The starting design is a 122-residue nanobody that sits against a largely helical patch of its target, a DNA-binding helix-turn-helix protein from Alphaproteobacteria.

Target sequence: MNAAQCRMARAALQLGVRELAALASVSPTTITRLERGEPLYDRTVTAIRAALEEAGVIFVDENGEGPGVRLRKG

Starting nanobody: QVQLVESGGGLVQAGASLRLSCAASGSIDSYSYRLIGWYRQAPGKQRELVAAINVKLGSPNYADSVKGRFTISRDRAKNMVYLQMNSLKPEDTAVYYCNFIRLEGGRVSRSWGQGTQVTVSS

Here is the predicted structure of the unmutated complex.
């Protein structure tokens, strides 16, 4: 999961930075740093990704087109 | 659908305290809930998250502007969520909303109450 995918996921879920931070149990600054492309520990990125996946995001790897996200249908 | 009713707002002087309450029509410990929280919206501004409880971890989270002054808590037996607001400032003037973020069929959804007005005069 990269910075652009995190921003896409938040937009798709209509989540603010503070809301995602609370869901992932990290500081809002951690989300801001991720979305700026700053390096984070792998475990921190994994926690944020896991929170977004639990909330219904499917991360799409690069496949000839750039990486993206889509929403799980319930 | 959970129904949320906020209460406890009012007009107070700077430095005062208020306790906001949120009554929920269903269990606040449901596995479908992910965040239980308080938002606020001042006139002409976007609604912002002030305080939340992560339901899974039980941990509270606060906006920097309210850390040390506001405390979120819940009473599971009564299905109540509280916001204790101490050392109130004019900048805390807003409509305060209780909100639950939950998963329904693998999608995030929100419930909002009508809100309660908090006005802090200098």
């Amino acid at each position: 999961m990269n910075a652009a995918q995190c921003r896409m996921a938040r937009a798709a879920l209509q989540l603010g930075v503070r809301e995602l931070a609370a869901l992932a149990s990290v500081s809002p600054t951690t989300i801001t740093r991720l979305e700026r492309g700053e390096p984070l520990y792998d475990r921190t990125v994994t926690a944020i990704r896991a929170a977004l996946e639990e909330a219904g995001v499917i991360f799409v790897d690069e496949n000839g087109e750039g990486p993206g996200v889509r929403l799980r249908k319930g | 659908q959970v129904q949320l009713v906020e209460s406890g707002g009012g007009l107070v002087q700077a430095g005062a305290s208020l306790r906001l309450s949120c009554a929920a029509s269903g269990s606040i410990d449901s596995y479908s809930y992910r965040l239980i929280g308080w938002y606020r919206q001042a006139p002409g501004k976007q609604r912002e998250l002030v305080a939340a409880i992560n339901v899974k971890l039980g941990s509270p989270n606060y906006a920097d502007s309210v850390k040390g002054r506001f405390t979120i808590s819940r009473d599971r037996a009564k299905n109540m969520v509280y916001l204790q607001m101490n050392s109130l400032k004019p900048e805390d003037t807003a409509v305060y909303y209780c909100n639950f973020i939950r998963l329904e069929g693998g999608r995030v959804s929100r419930s909002w109450g009508q809100g309660t007005q908090v006005t802090v005069s200098s």

Numbering runs sequentially along each chain, not by an antibody scheme. The binder's L35 lies across target E19, A22 and L23, while its Y39 hydrogen-bonds to E19 and its R110 forms a salt bridge with the same glutamate. In CDR3, binder L103 and V108 rest against target A55. Nothing here is measured in a lab: every structure and outcome is a computer prediction.

## Serine in CDR1

Is L35S likely to reinforce the interaction? No, it is predicted to undermine it badly. The binder's leucine covers target E19, A22 and L23, and with serine no reliable pose emerges. A small polar side chain probably makes a poor cover for this mostly nonpolar patch, so L35 stays.

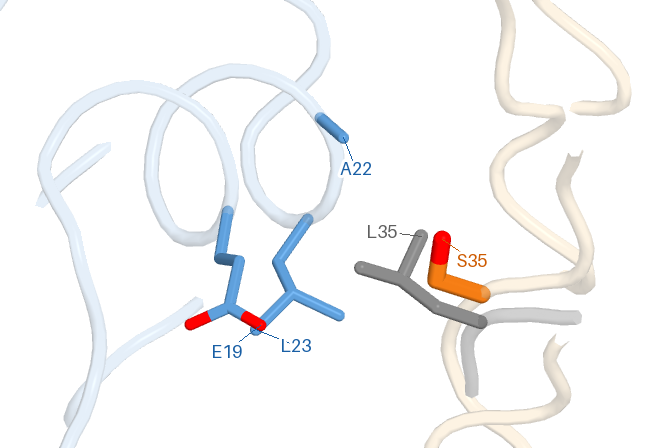
L35S beside target E19, A22 and L23, with the old side chain gray, the new one orange and target residues blue. Dashes in these pictures mark polar contacts in a single prediction; only those that persist from model to model count as bonds in the text.

## Threonine in CDR2

Does S59T compromise binding? No, predicted binding is intact, though no better. The binder's serine only grazes target S25, and threonine makes no lasting contact, so little seems to be at stake. The mutation is not kept.

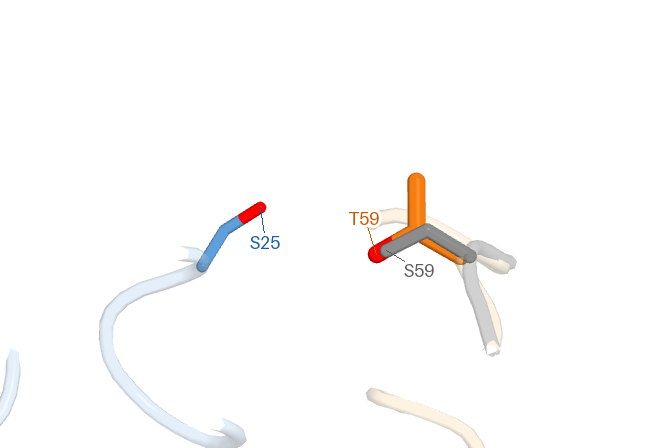
S59T near target S25.

## Histidine at 110

Is R110H worse at binding than the working design? No, they are predicted to be comparable. This CDR3 arginine hydrogen-bonds to the backbone of target Q14 and pairs with E19, whereas histidine merely brushes target L15 and E19. Binder I101 also loses contact with E19. The salt bridge appears dispensable, but R110 remains.

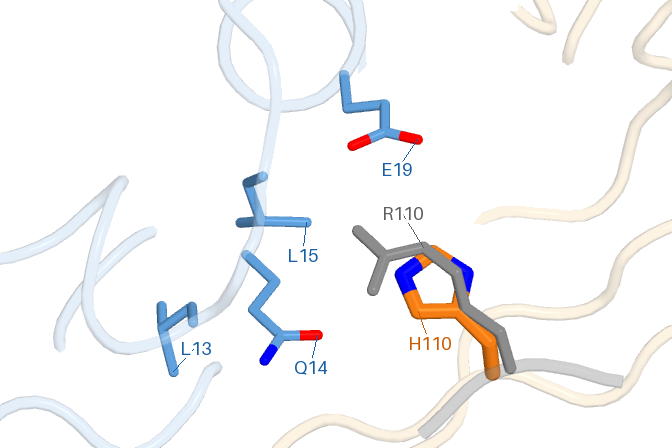
R110H with target L13, Q14, L15 and E19.

## Lysine at 35, leucine at 101

Is L35K/I101L likely to reinforce the interaction? No, this candidate is predicted to be far weaker and is dropped. Both original binder residues lean on target E19, with L35 also covering A22 and L23, and the variant cannot be placed with confidence. Lysine's charge may suit those nonpolar neighbors poorly, though this pair alone cannot assign blame.

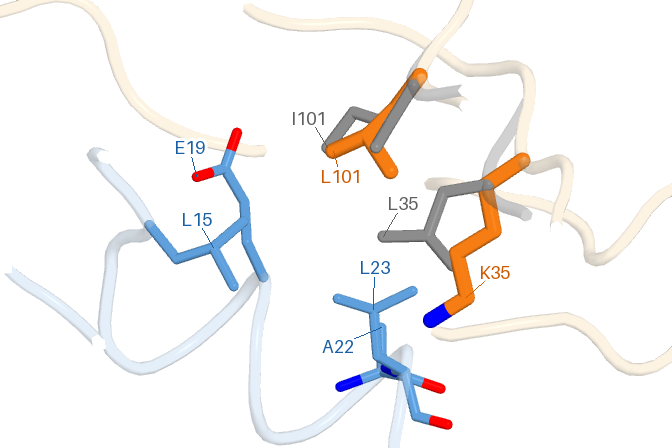
L35K/I101L laid onto the earlier design's pose, with target L15, E19, A22 and L23.

## Isoleucine at 110

Does R110I compromise binding? Yes, severely, according to the prediction. Arginine's links to target Q14 and E19 give way to an uncertain pose. Since histidine is tolerated, the likely trouble is isoleucine's branched, wholly nonpolar side chain beside polar partners. The binder keeps R110.

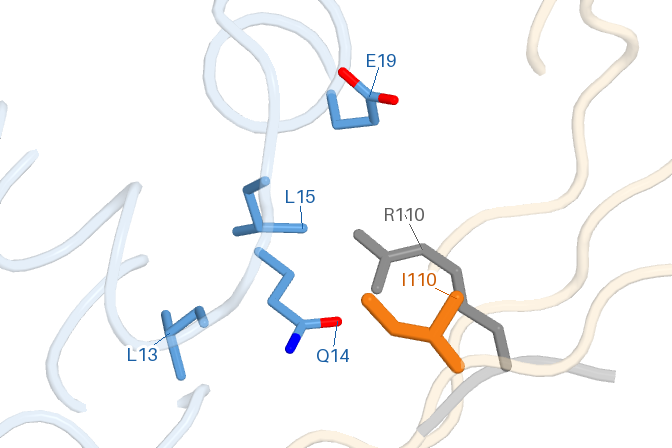
R110I with target L13, Q14, L15 and E19.

## Leucine at 101 alone

Is I101L worse at binding than the working design? No, it is predicted to be better. Either side chain at this CDR3 position rests on target E19, but hydrogen bonds appear elsewhere: binder L49's backbone to target R18, binder S59 to target S25, and binder N61 to the backbone of target V26. Moving the side chain's branch point may let the surfaces settle together.

I101L enters the working design, and its success points to lysine as the problem in L35K/I101L.

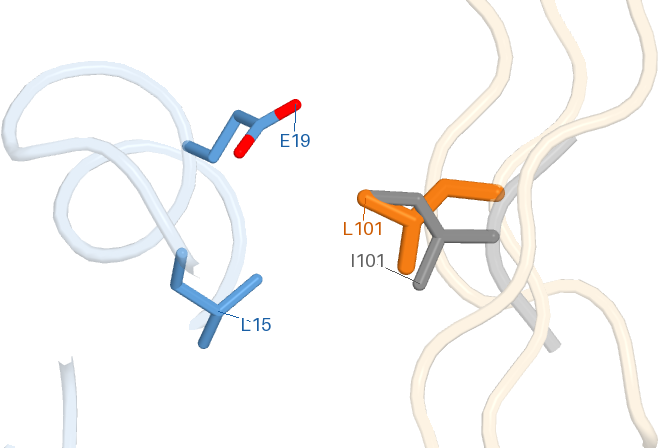
I101L beside target L15 and E19.

## Alanine at 35, isoleucine at 109

Is L35A/S109I likely to reinforce the interaction? No, it likely undermines it. Alanine loses leucine's contact with target E19 and hardly reaches A22 and L23, although binder L101 and L103 now meet L23. Position 109 in CDR3 has no stable target contact either way. Lost packing at 35 is the plausible, unproven cause, and neither mutation is kept.

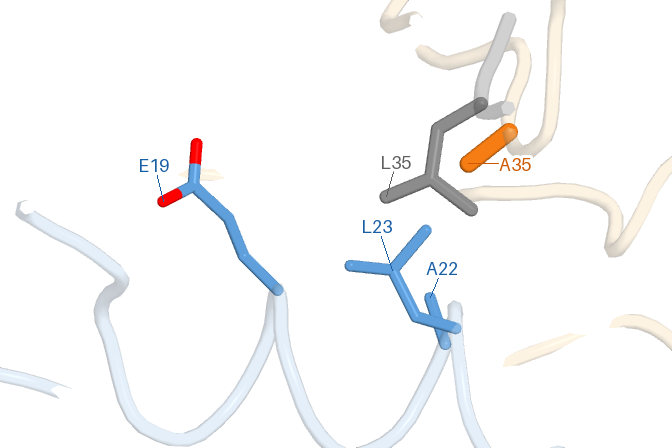
L35A with target E19, A22 and L23.

## Serine at 61, tyrosine at 105

Does N61S/G105Y compromise binding? No, modelled binding is about the same. In CDR2, serine gives up the hydrogen bond to target V26 and most contact with A22, and binder S59 lets go of target S25. In CDR3, tyrosine settles against target G74, which glycine only skims, and binder G106 gains a backbone hydrogen bond with target A55. Gains and losses may cancel, and the working design is unchanged.

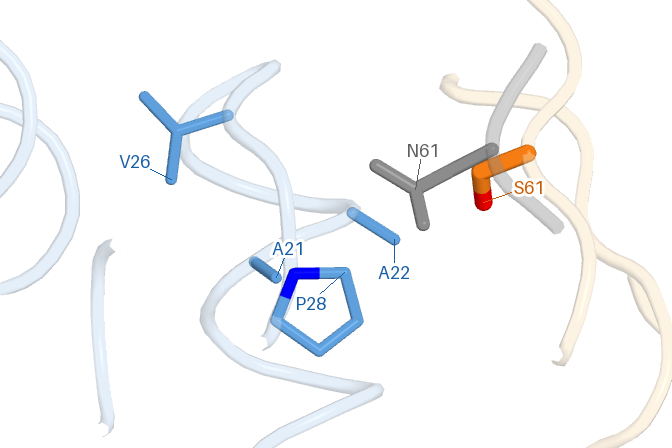
N61S with target A21, A22, V26 and P28.

## Threonine at 59, serine at 104

Is S59T/E104S worse at binding than the working design? No, it is predicted to be better, and both mutations carry forward. Threonine preserves serine's hydrogen bond to target S25, position 104 in CDR3 has no lasting contact before or after, and binder R34 loses its packing against target L23. These contacts do not explain the gain. S59T alone is neutral, but on an earlier design, so the credit stays with the pair.

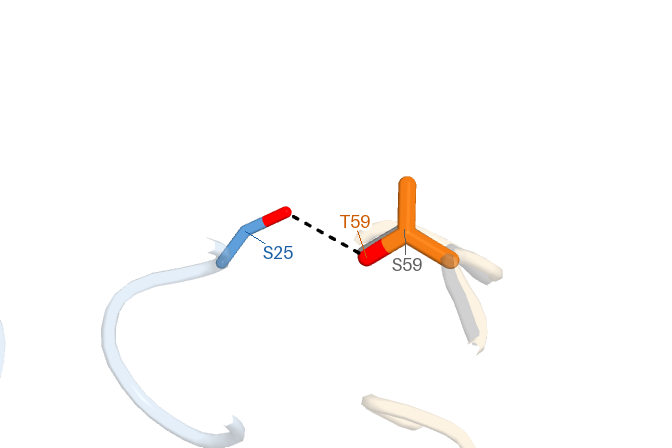
S59T beside target S25.

## Arginine at 106

Is G106R likely to reinforce the interaction? No, it likely weakens it. The CDR3 glycine shares a backbone hydrogen bond with target A55. Arginine instead lies against target R72 and K73, while binder R34 regains target L23. Trading that bond for a position among like charges may be the cost, and G106 stays.

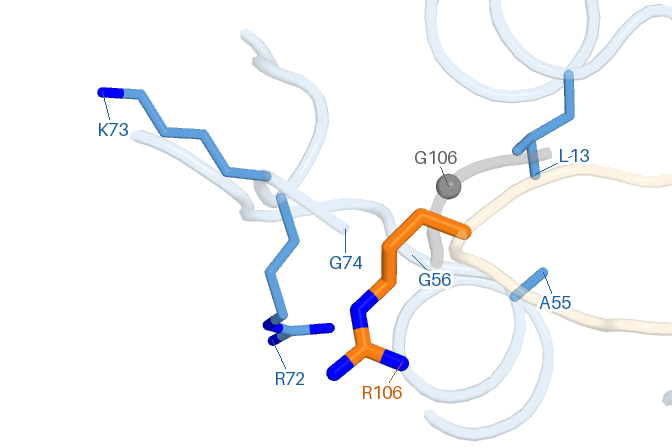
G106R with target L13, A55, G56, R72, K73 and G74.

## Serine at 101, lysine at 103

Does L101S/L103K compromise binding? Yes, predicted binding falls sharply. The two CDR3 leucines rest on target E19 and A55 respectively, and their polar replacements yield no dependable pose. Losing hydrophobic packing is a reasonable explanation, though the two effects cannot be separated. Both leucines stay.

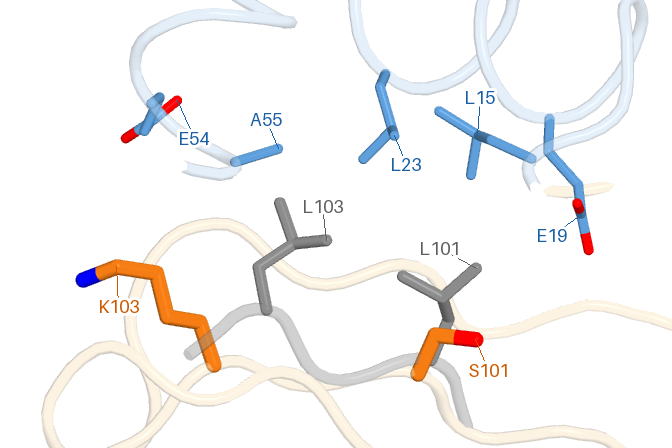
L101S/L103K laid onto the earlier design's pose, with target L15, E19, L23, E54 and A55.

## Threonine at 28, alanine at 34

Is I28T/R34A worse at binding than the working design? No, it is predicted to be better, and both CDR1 mutations are adopted. Binder position 28 makes no steady contact in either form. At 34, a salt bridge with target E54 becomes a faint touch on L23, while binder Y33 now packs against target L23, A51 and E54.

Removing arginine may make room for that aromatic ring, though neither mutation is tested alone. The gain comes even though binder E48 loses a salt bridge to target R18, and binder L49 loses its hydrogen bond to R18 and its contact with target E19.

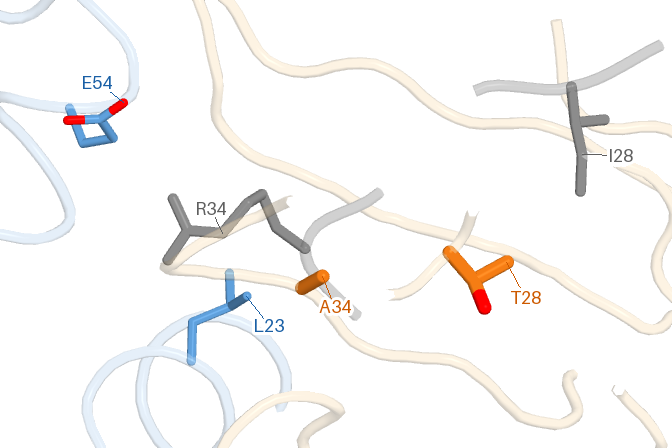
I28T/R34A with target L23 and E54.

## Isoleucine at 101, tryptophan at 103

Is L101I/L103W likely to reinforce the interaction? No, a large loss is predicted, and the candidate is discarded. Isoleucine keeps target E19 but loses L15. Tryptophan retains target L23 and A55, trades A51 and E54 for L13 and L15, and hydrogen-bonds to L13's backbone.

Despite new polar contacts from CDR2, the binder loses Y39's packing against target E19, D64's salt bridge to target R18 and R107's backbone bond to target A55. The bulky ring may disturb the fit, and undoing I101L may add to the damage.

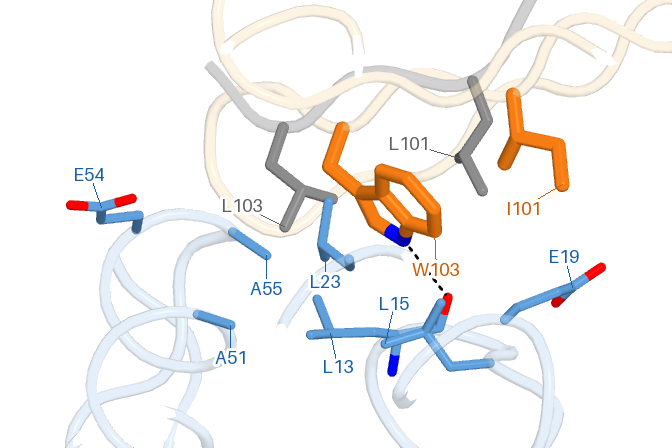
L101I/L103W with target L13, L15, E19, L23, A51, E54 and A55.

## Tyrosine at 54, proline at 101

Does N54Y/L101P compromise binding? Yes, it is predicted to be far weaker. In CDR2, asparagine's hydrogen bond to the backbone of target A22 gives way to tyrosine contacts with target L23 and E54. Proline holds target L15 but loses E19. The whole binder shifts, and its Y33 leaves target A51 and E54 for A55. Tyrosine's bulk or proline's rigid backbone could be responsible, and neither is kept.

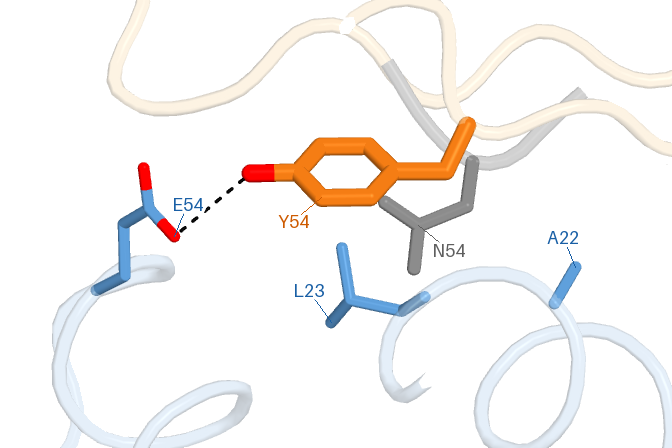
N54Y with the old binder laid onto the new pose, showing target A22, L23 and E54.

## Threonine at 35, valine at 57

Is L35T/L57V worse at binding than the working design? No, the predictions are comparable, and the pair is not adopted. Threonine loses target E19 but still covers A22 and L23, perhaps because its methyl-bearing branch reaches where serine and alanine cannot. In CDR2, valine grazes target S25 just as leucine does. Binder N54 gains a hydrogen bond to S25, and binder L101 meets target L23, which may compensate.

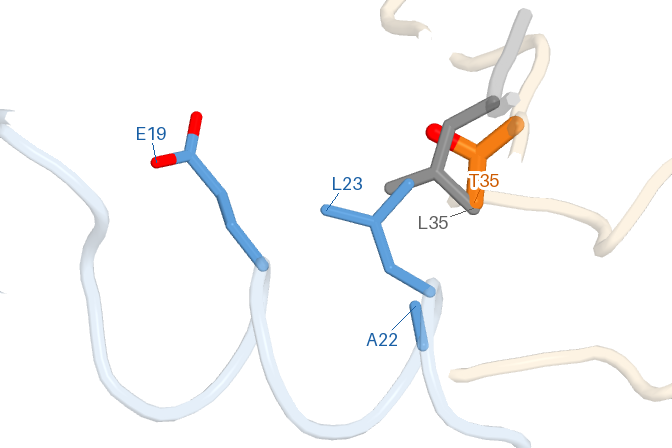
L35T with target E19, A22 and L23.

## Methionine at 103

Is L103M likely to reinforce the interaction? No, it likely undermines it. Methionine keeps target L23, A51 and A55 but loses E54, and binder L101 swaps target L15 for L23. Leucine's compact, branched shape seems to fit better than a flexible chain, so it stays.

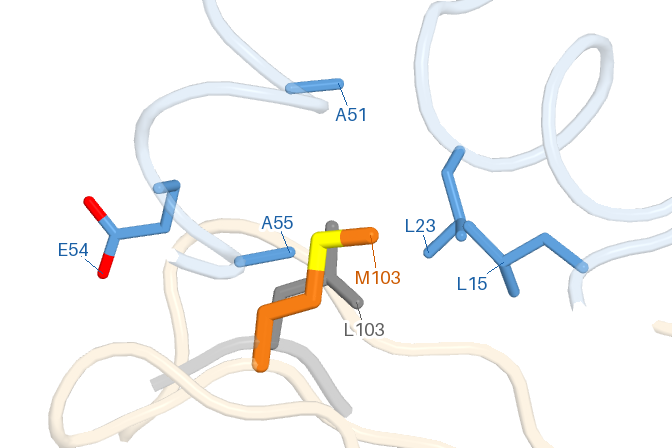
L103M with target L15, L23, A51, E54 and A55.

## What this target wants

The best design carries I28T/R34A/S59T/I101L/E104S. It is predicted to bind far better than the start, with a confidently modelled interface.

Final sequence: QVQLVESGGGLVQAGASLRLSCAASGSTDSYSYALIGWYRQAPGKQRELVAAINVKLGTPNYADSVKGRFTISRDRAKNMVYLQMNSLKPEDTAVYYCNFLRLSGGRVSRSWGQGTQVTVSS

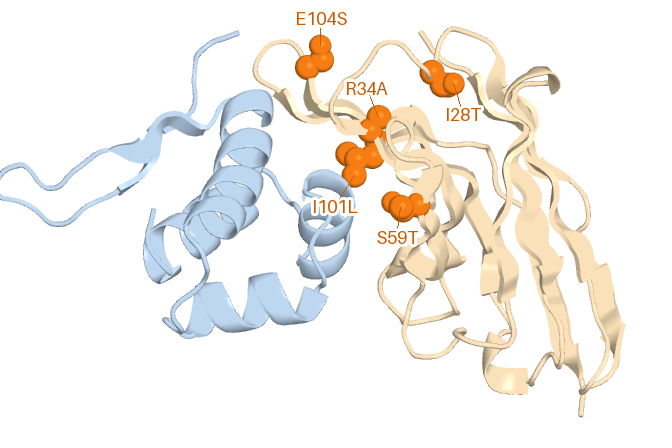
The final complex, with the target pale blue, the binder pale orange and side chains that differ from the start as orange spheres.

The predictions favor close-fitting nonpolar cover over target L15, A22, L23, A51 and A55. On the binder, that means leucines at 101 and 103, Y33's ring beside a small residue at 34, and leucine at 35, where threonine also appears tolerable.

Polar contacts complete the interface: binder Y39 and R110 engage target E19, binder D64 pairs with target R18, and binder N54 and R107 bond to the target's backbone at A22 and A55 respectively. Not every salt bridge seems necessary, since histidine serves at 110 and the design improves with the pair that removes R34.

The predictions disfavor very small or positively charged residues at binder position 35, isoleucine at 110, arginine at 106 and methionine at 103. Paired mutations also warn against serine or proline at 101, lysine or tryptophan at 103, and tyrosine at 54.